Reading an antibody interface with a helix-turn-helix protein

An arginine near the end of a helix sits at the heart of this site, offering a charged tip for hydrogen bonds and a long stem for packing. It belongs to our target, a helix-turn-helix protein from Pseudomonadota. Every structure and binding outcome here comes from computation, not from experiment.

The target sequence: MEYDKDEFDNVTIPFEVVKIKLEQNINSLGAWRIYRNLSQQEVAEKTGLSQSAISQAERKGNRPQKRTREKLAKIYGCTPEQLAV

The starting binder, an antibody Fv: VH: QVQLQESGPGLVKPSETLSLTCTVSGYSISSGYVWGWIRQPPGKGLEWIGSILFSGYADYNPSLKTRVTISVDTSKNQFSLKLSSVTAADTAVYYCARTPLPGGLLPAEQRDGADIWGQGTMVTVSS VL: QSALTQPPSASGSPGQSVTISCTGTSSDIGGRSYVSWYQQHPGKAPKLMIYEDSKRPSGVPDRFSGSKSGNTASLTVSGLQAEDEADYYCSSFVNIYRLVFGGGTKLTVL

Modelled complex:
Amino acid sequence: MEYDKDEFDNVTIPFEVVKIKLEQNINSLGAWRIYRNLSQQEVAEKTGLSQSAISQAERKGNRPQKRTREKLAKIYGCTPEQLAV
Amino acid sequence: QVQLQESGPGLVKPSETLSLTCTVSGYSISSGYVWGWIRQPPGKGLEWIGSILFSGYADYNPSLKTRVTISVDTSKNQFSLKLSSVTAADTAVYYCARTPLPGGLLPAEQRDGADIWGQGTMVTVSS
Amino acid sequence: QSALTQPPSASGSPGQSVTISCTGTSSDIGGRSYVSWYQQHPGKAPKLMIYEDSKRPSGVPDRFSGSKSGNTASLTVSGLQAEDEADYYCSSFVNIYRLVFGGGTKLTVL
């Protein structure tokens, strides 16, 4: 079940998230965290991960696994698909 | 129409646990909003207690964090507040609220960022 | 305690305009946040007057207006009427979970 056709349905991304991605030169995970106005420390506390692990996951070019996107989507109140683009 | 209603005991003894429930009608608590508790001591200002997403993730006011738990019961369309070890300083009107979650799970449904509050319930901490 | 600073009182005569300020920091008002304003009459629950800095809920007259610049948000009440006499609170979302409030402003209609 690695491919699911419903995962590629139209995904709506807030314009501000796209703007943050470009301005900060980071991936969607980082852009959504900033859009939600959460610090990396706050997300680390909620996930049980280190702040450095959060920072590394947010680097541009990093393609986060579905499990990671599912976990963060619950914290950011968005969908895992919104974190993939 | 969306309505939020607080319920629970209005009188709590010192050192015991204050327990309140917010019942949500006209809207699913599983949808893309944030669910929160706010209080107001008599004659004083508003104080945020904590908030929760339906996913179960919560955050709390640092001054209360060691004593507060917020939880969601999606099957009853409710969320709740427990505040332990209460003192007279916890006497207040307690409000539940639905607050915005922009751009999330249902973006079109959340275009209106107006929050909705319950009517409030007075809780007195007294021996 | 309140994270946002409001004047404790404001006043105006009927028909005039009054502006109430709400000052915070770059981590709340000046950040990626939304400001709301609430009206509270004695013994009543707060009523939302402004959300997302400047938007009015249905049923709120357009003589209530909100704005934000830098670390300061403002509520302006024009065409002041007797029923506008109330306490006014500002609030800001620090993040999607956390809400902070101003200390409140008592508006008196002279």
């Amino acid at each position: 079940m690695e491919y699911d056709k419903d995962e590629f349905d139209n995904v709506t991304i807030p314009f501000e998230v796209v703007k943050i991605k470009l301005e900060q030169n980071i991936n969607s995970l980082g852009a959504w965290r900033i859009y939600r106005n959460l610090s990396q420390q706050e997300v680390a506390e909620k996930t049980g991960l280190s702040q450095s692990a959060i920072s590394q996951a947010e680097r541009k070019g990093n393609r986060p696994q579905k499990r990671t996107r599912e976990k963060l989507a619950k914290i950011y109140g968005c969908t895992p698909e919104q974190l993939a683009v | 129409q969306v309505q939020l209603q607080e319920s629970g005991p209005g009188l709590v003894k010192p050192s015991e646990t204050l327990s309140l429930t917010c019942t949500v009608s006209g809207y699913s608590i599983s949808s893309g909003y944030v669910w929160g508790w706010i209080r107001q001591p008599p004659g004083k200002g508003l104080e945020w207690i904590g908030s929760i997403l339906f996913s179960g993730y919560a955050d709390y006011n640092p001054s209360l964090k060691t004593r507060v738990t917020i939880s969601v019961d999606t099957s009853k369309n409710q969320f709740s507040l427990k505040l332990s070890s209460v003192t007279a300083a916890d006497t207040a009107v307690y409000y539940c609220a639905r607050t915005p979650l922009p751009g999330g799970l249902l973006p079109a449904e959340q275009r209106d960022g107006a929050d909705i509050w319950g009517q409030g319930t007075m809780v007195t901490v007294s021996s | 305690q309140s994270a946002l600073t409001q004047p404790p009182s404001a006043s105006g005569s009927p028909g005039q305009s009054v502006t109430i300020s709400c000052t915070g920091t770059s981590s709340d008002i000046g950040g990626r946040s939304y400001v709301s304003w609430y009206q509270q009459h004695p013994g009543k629950a707060p009523k939302l007057m402004i959300y997302e800095d400047s938007k009015r809920p249905s049923g709120v007259p357009d003589r209530f207006s909100g704005s934000k610049s830098g670390n300061t948000a403002s509520l302006t009440v024009s065409g002041l009427q007797a029923e506008d006499e109330a306490d006014y609170y500002c609030s800001s979302f620090v993040n999607i979970y956390r809400l902070v409030f101003g200390g409140g402003t008592k508006l008196t209609v002279l």

Numbering is sequential along each chain. H: and L: mark the binder's heavy and light chains, and target residues carry no prefix. Our arginine, R36, meets both CDR-H3 and CDR-L3, while CDR-H2 lies against K46, K74 and I75. Each step alters the working design, the best so far, and is compared with it.

Does L:N95→D with L:I96→Y, in CDR-L3, do anything to binding? Yes, it greatly weakens predicted binding. L:N95 normally rests on N37 and L38, while L:I96 touches R36 and Y76 and bonds to R36 backbone to backbone. The variant cannot be placed reliably, so either the new charge or the larger ring could be responsible.

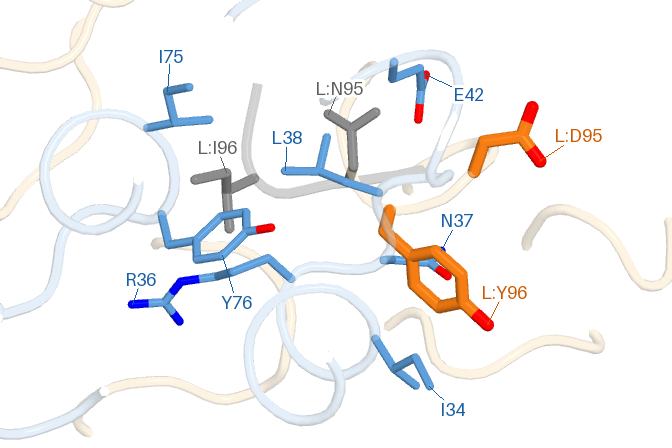
L:N95→D and L:I96→Y on the earlier pose, with old side chains gray, new ones orange, and target residues including R36, N37 and L38 blue. These views use one predicted model apiece and draw its polar contacts as dashes; only those that persist from model to model count as bonds in the text.

How do H:L101→D and H:G104→N, in CDR-H3, change binding? They erode it in the model. Leucine lies against R36 and G77, whereas aspartate finds no lasting partner. The asparagine reaches Y35 and R36, but the pose shifts, and despite new contacts elsewhere, the backbone hydrogen bonds from H:P102 to R36 and H:G103 to Q82 disappear.

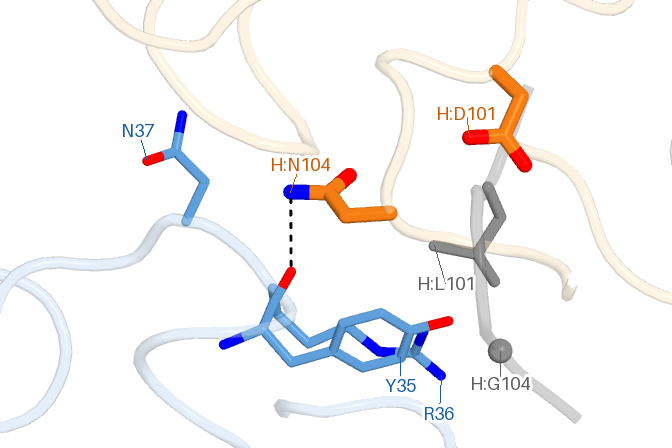
H:L101→D and H:G104→N near Y35, R36 and N37, with the old binder laid onto the new pose.

Does a variant with H:L106→G and L:R98→Y bind more tightly? Yes, it is predicted to. Neither position, in CDR-H3 and CDR-L3 respectively, holds the target before or after. Yet H:D59 gains a salt bridge with K46, and L:F93 settles against N37, suggesting an indirect adjustment of the loops. We cannot divide the credit, and both substitutions enter the working design.

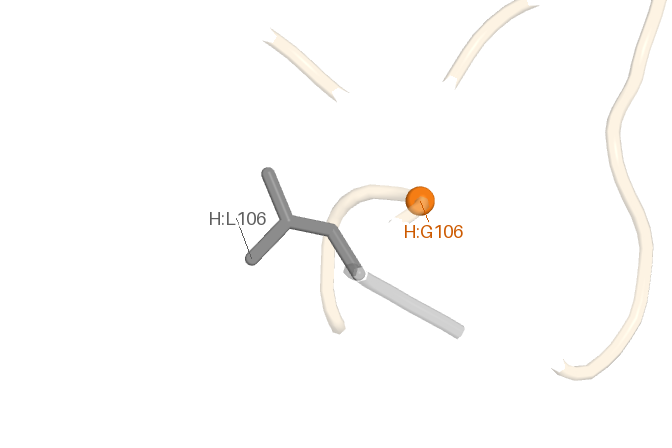
H:L106→G, with no target residue near enough to draw.

What is the net effect of H:P102→D? A large loss in predicted binding, with no dependable pose. This CDR-H3 proline hydrogen-bonds to R36 through its backbone. Aspartate may look like a natural partner for arginine, but proline's rigid ring probably holds that backbone in position.

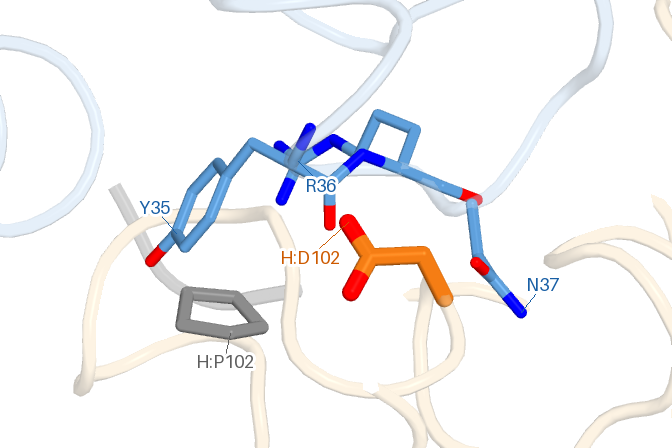
H:P102→D on the earlier pose, beside Y35, R36 and N37.

Is H:G104→F with L:Y97→L likely to hurt? Yes, predicted binding suffers badly, and the pose becomes uncertain. The glycine only grazes R36, G77, C78 and Q82, where a phenyl ring may not fit. Leucine, meanwhile, cannot reproduce the tyrosine's hydrogen bond to the I75 backbone.

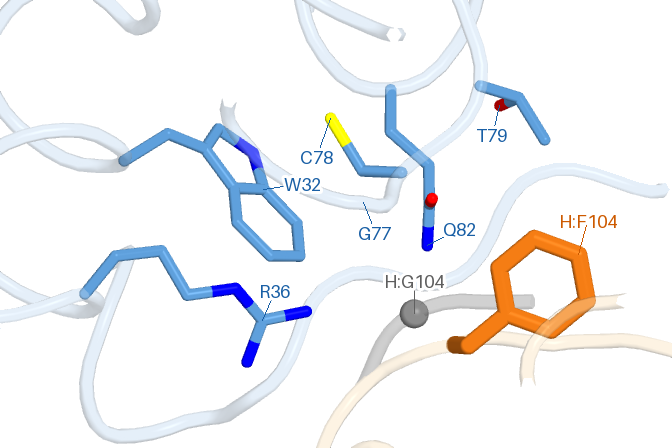
H:G104→F among W32, R36, G77, C78 and Q82.

Should we expect a boost from H:D59→R with L:R32→V? No, expect a steep decline. H:D59 in CDR-H2 pairs with K46, while L:R32 in CDR-L1 pairs with E16 and leans on I20 and I34. No trustworthy pose emerges. Arginine could repel K46, and valine cannot form a salt bridge, but their effects are not separated.

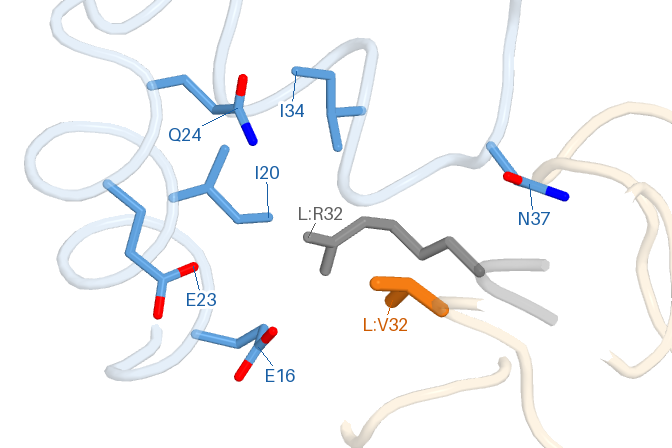
L:R32→V on the earlier pose, near E16, I20 and I34.

Do H:G103→Y and L:I96→L affect binding at all? Yes, they weaken it sharply in the prediction, leaving no settled pose. The glycine backbone bonds to Q82, and the isoleucine sits against R36 and Y76. Tyrosine may disfavor the turn glycine allows, or leucine's different branching may spoil the fit.

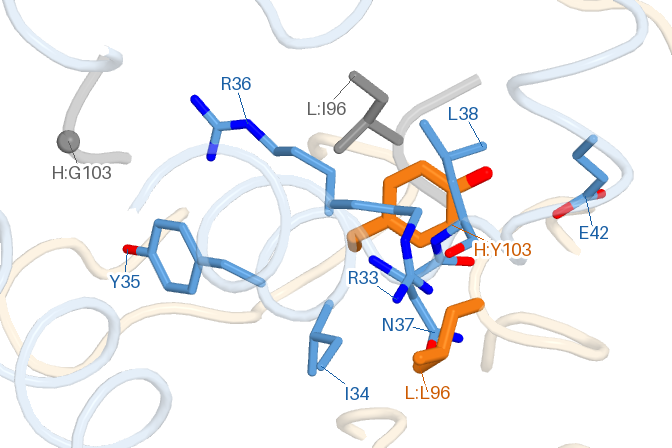
H:G103→Y and L:I96→L on the earlier pose, near Y35, R36 and N37.

What do H:L105→S and L:Y97→R do to binding? They erode it severely in the model. Beforehand, H:L105 in CDR-H3 rests on T79, and L:Y97 bonds to the I75 backbone. Serine offers less nonpolar surface, and arginine could bring positive charge near K46, though without a reliable pose these remain guesses.

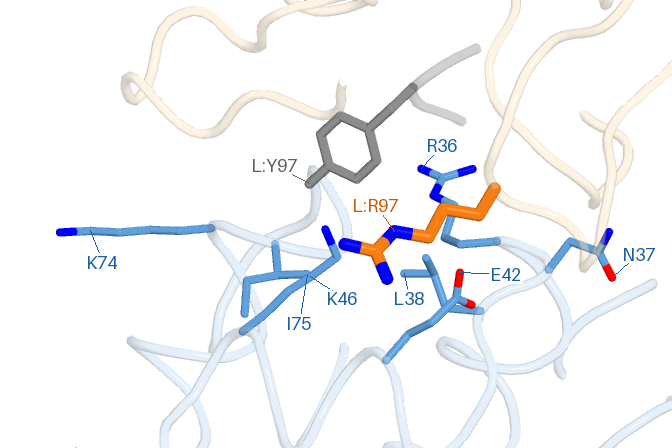
L:Y97→R on the earlier pose, near L38, K46 and I75.

Does L:F93→S, in CDR-L3, give a tighter binder? Yes, predicted binding is tighter. The phenyl ring lies against R36 and N37, whereas serine just brushes N37. Elsewhere, the H:A58 backbone bonds to K46, H:R111 settles on Y35, and L:N95 bonds to E42. H:L105 leaves T79, and L:R32 releases E16 and I20. Removing bulk plausibly lets the loops seat better, and the serine joins the working design.

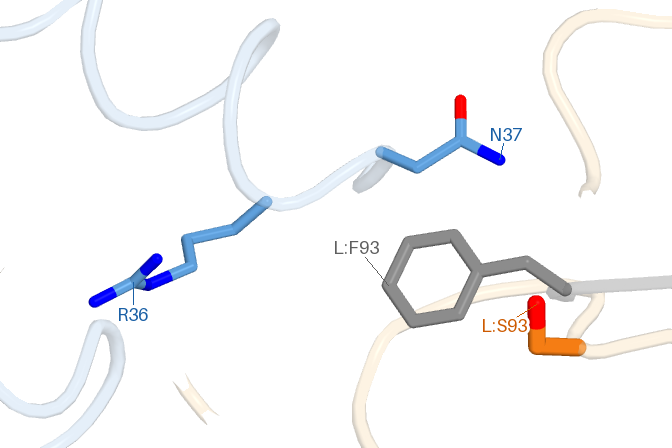
L:F93→S beside R36 and N37.

Where do H:S55→Q in CDR-H2 and H:R111→I in CDR-H3 leave us on balance? With a large net loss in computed binding. Glutamine still touches K74 but drops serine's hydrogen bond to its backbone. Isoleucine gives up both the packing and the hydrogen bond at Y35. L:I96 also loses its backbone bond with R36, although L:R32 regains E16.

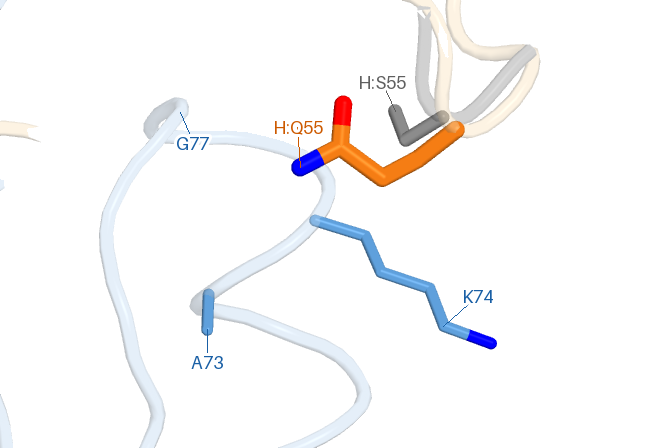
H:S55→Q near A73, K74 and G77.

Would H:L53→I, in CDR-H2, harm the interaction? Yes, the predicted harm is large. Both isomers merely skim K74, I75 and G77, with leucine also grazing Y76, so local contacts explain little. However, H:A58 loses K46, H:L105 loses G77, and L:Y97 loses L38. Branching nearer the backbone may disturb how neighboring loops sit.

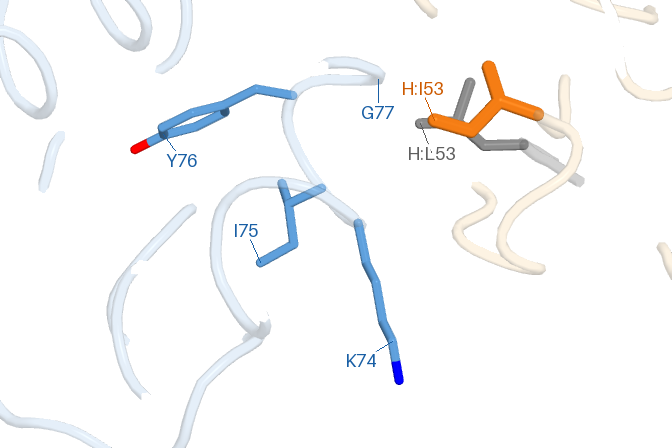
H:L53→I beside K74, I75, Y76 and G77.

Should H:S55→N boost binding? No, expect a marked decline. Asparagine keeps the hydrogen bond to the K74 backbone but loses the packing there, and the contacts of H:A58 with K46 and L:Y97 with L38 go too. Glutamine earlier kept only the packing, so serine's small size seems to permit both interactions together.

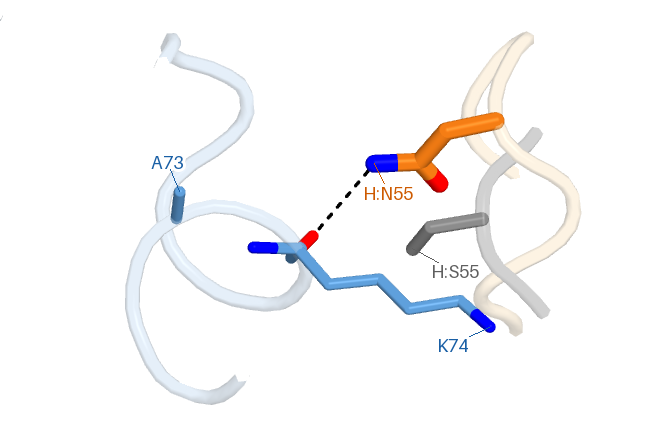
H:S55→N beside A73 and K74.

Does H:L101→P with L:N95→T make any difference? Yes, modelled binding is far weaker, with no credible placement. The leucine covers R36 and G77, while the asparagine touches N37 and L38 and bonds to E42. Proline could bend CDR-H3, and threonine may lack the necessary reach.

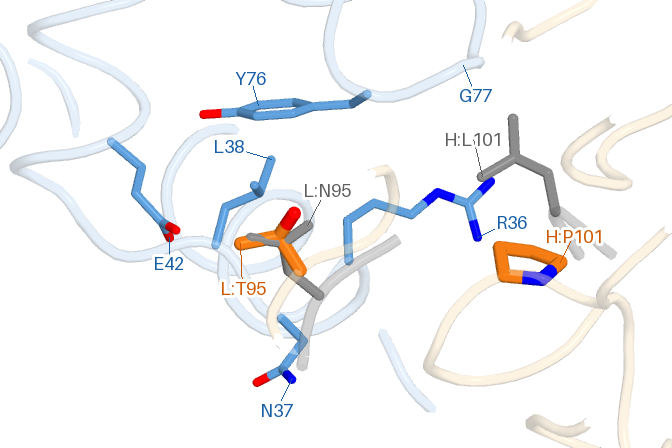
H:L101→P and L:N95→T around R36, N37, L38, E42 and G77.

How does binding respond to H:L105→V with L:Y97→L? It is predicted to fall steeply. H:L105 now rests on G77 and C78, but valine hardly reaches the target. Leucine at L:97 loses the tyrosine's contacts with L38, K46 and the I75 backbone. CDR-H2 loosens as well, and renewed L:R32 contacts with E16 and I34 evidently do not compensate.

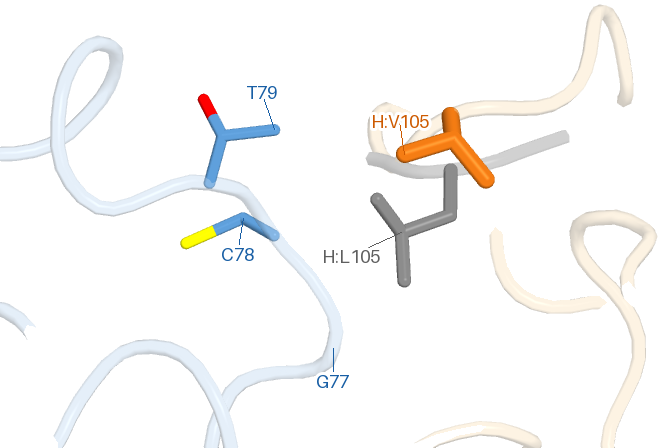
H:L105→V near G77, C78 and T79.

Does L:N95→T alone bind more tightly than the working design? No, predicted binding is much weaker. Threonine keeps L38 but loses N37 and the hydrogen bond to E42. Despite gains at G77 and I34, H:A58 and L:I96 lose their backbone bonds to K46 and R36. This substitution is damaging even without the proline, probably because asparagine's longer amide suits the spot.

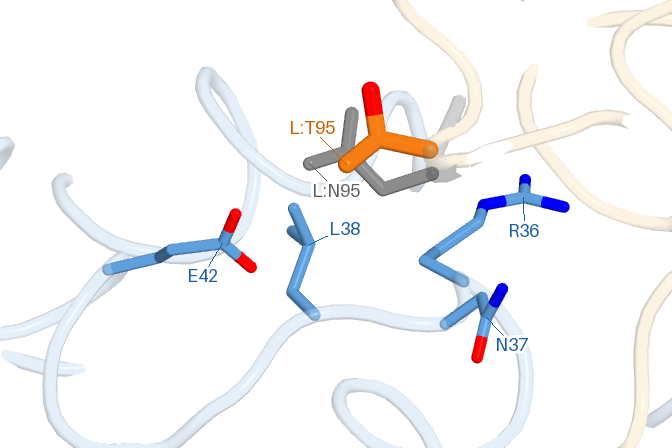
L:N95→T near R36, N37, L38 and E42.

What is the net result of H:Y57→E with H:L105→I? A loss in predicted binding. In CDR-H2, glutamate keeps the tyrosine's contacts with K74 and I75 but loses K46, and it forms a salt bridge with neither lysine. Isoleucine keeps C78 but leaves G77. The lost packing may outweigh the return of L:R32 to E16 and I34.

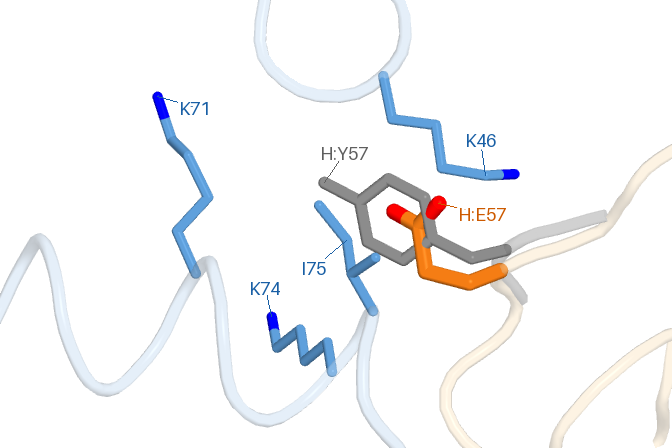
H:Y57→E among K46, K71, K74 and I75.

The best design overall carries H:L106→G, L:R98→Y and L:F93→S. It is predicted to bind far better than the start, with a confidently modelled interface.

Its sequence: VH: QVQLQESGPGLVKPSETLSLTCTVSGYSISSGYVWGWIRQPPGKGLEWIGSILFSGYADYNPSLKTRVTISVDTSKNQFSLKLSSVTAADTAVYYCARTPLPGGLGPAEQRDGADIWGQGTMVTVSS VL: QSALTQPPSASGSPGQSVTISCTGTSSDIGGRSYVSWYQQHPGKAPKLMIYEDSKRPSGVPDRFSGSKSGNTASLTVSGLQAEDEADYYCSSSVNIYYLVFGGGTKLTVL

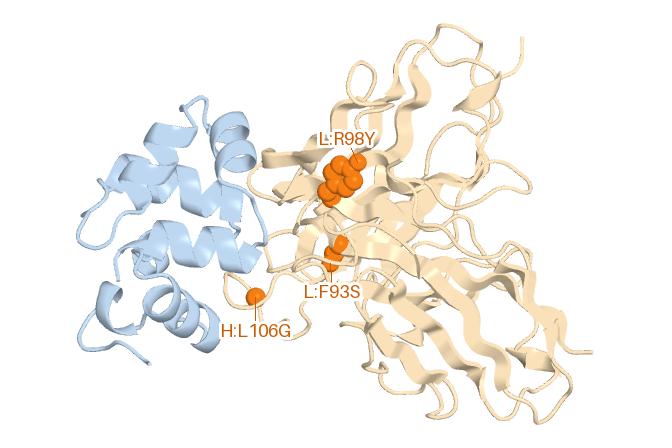
The final complex, with the target pale blue, the binder pale orange, and side chains that differ from the start as orange spheres.

So what does this target want? The predictions favor surrounding R36 with nonpolar side chains at H:L101 and L:I96, supported by backbone hydrogen bonds from H:P102 and L:I96 to R36, L:V94 to N37, and H:G103 to Q82. They favor a small hydroxyl at H:S55, an amide at L:N95 reaching E42, leucine at H:53, and a small residue at L:93. Tyrosines at H:57 and L:97 and an acid at H:59 attend to K46, while H:L105 covers G77 and C78 and H:R111 holds Y35, although the evidence for these comes from paired substitutions.

The predictions argue against adding acids simply because the site is basic, placing rings on the glycines at H:103 and H:104, or assuming that a conservative swap is harmless. They favor keeping the central contacts and making changes at their margins, where a substitution may help the loops settle onto the target.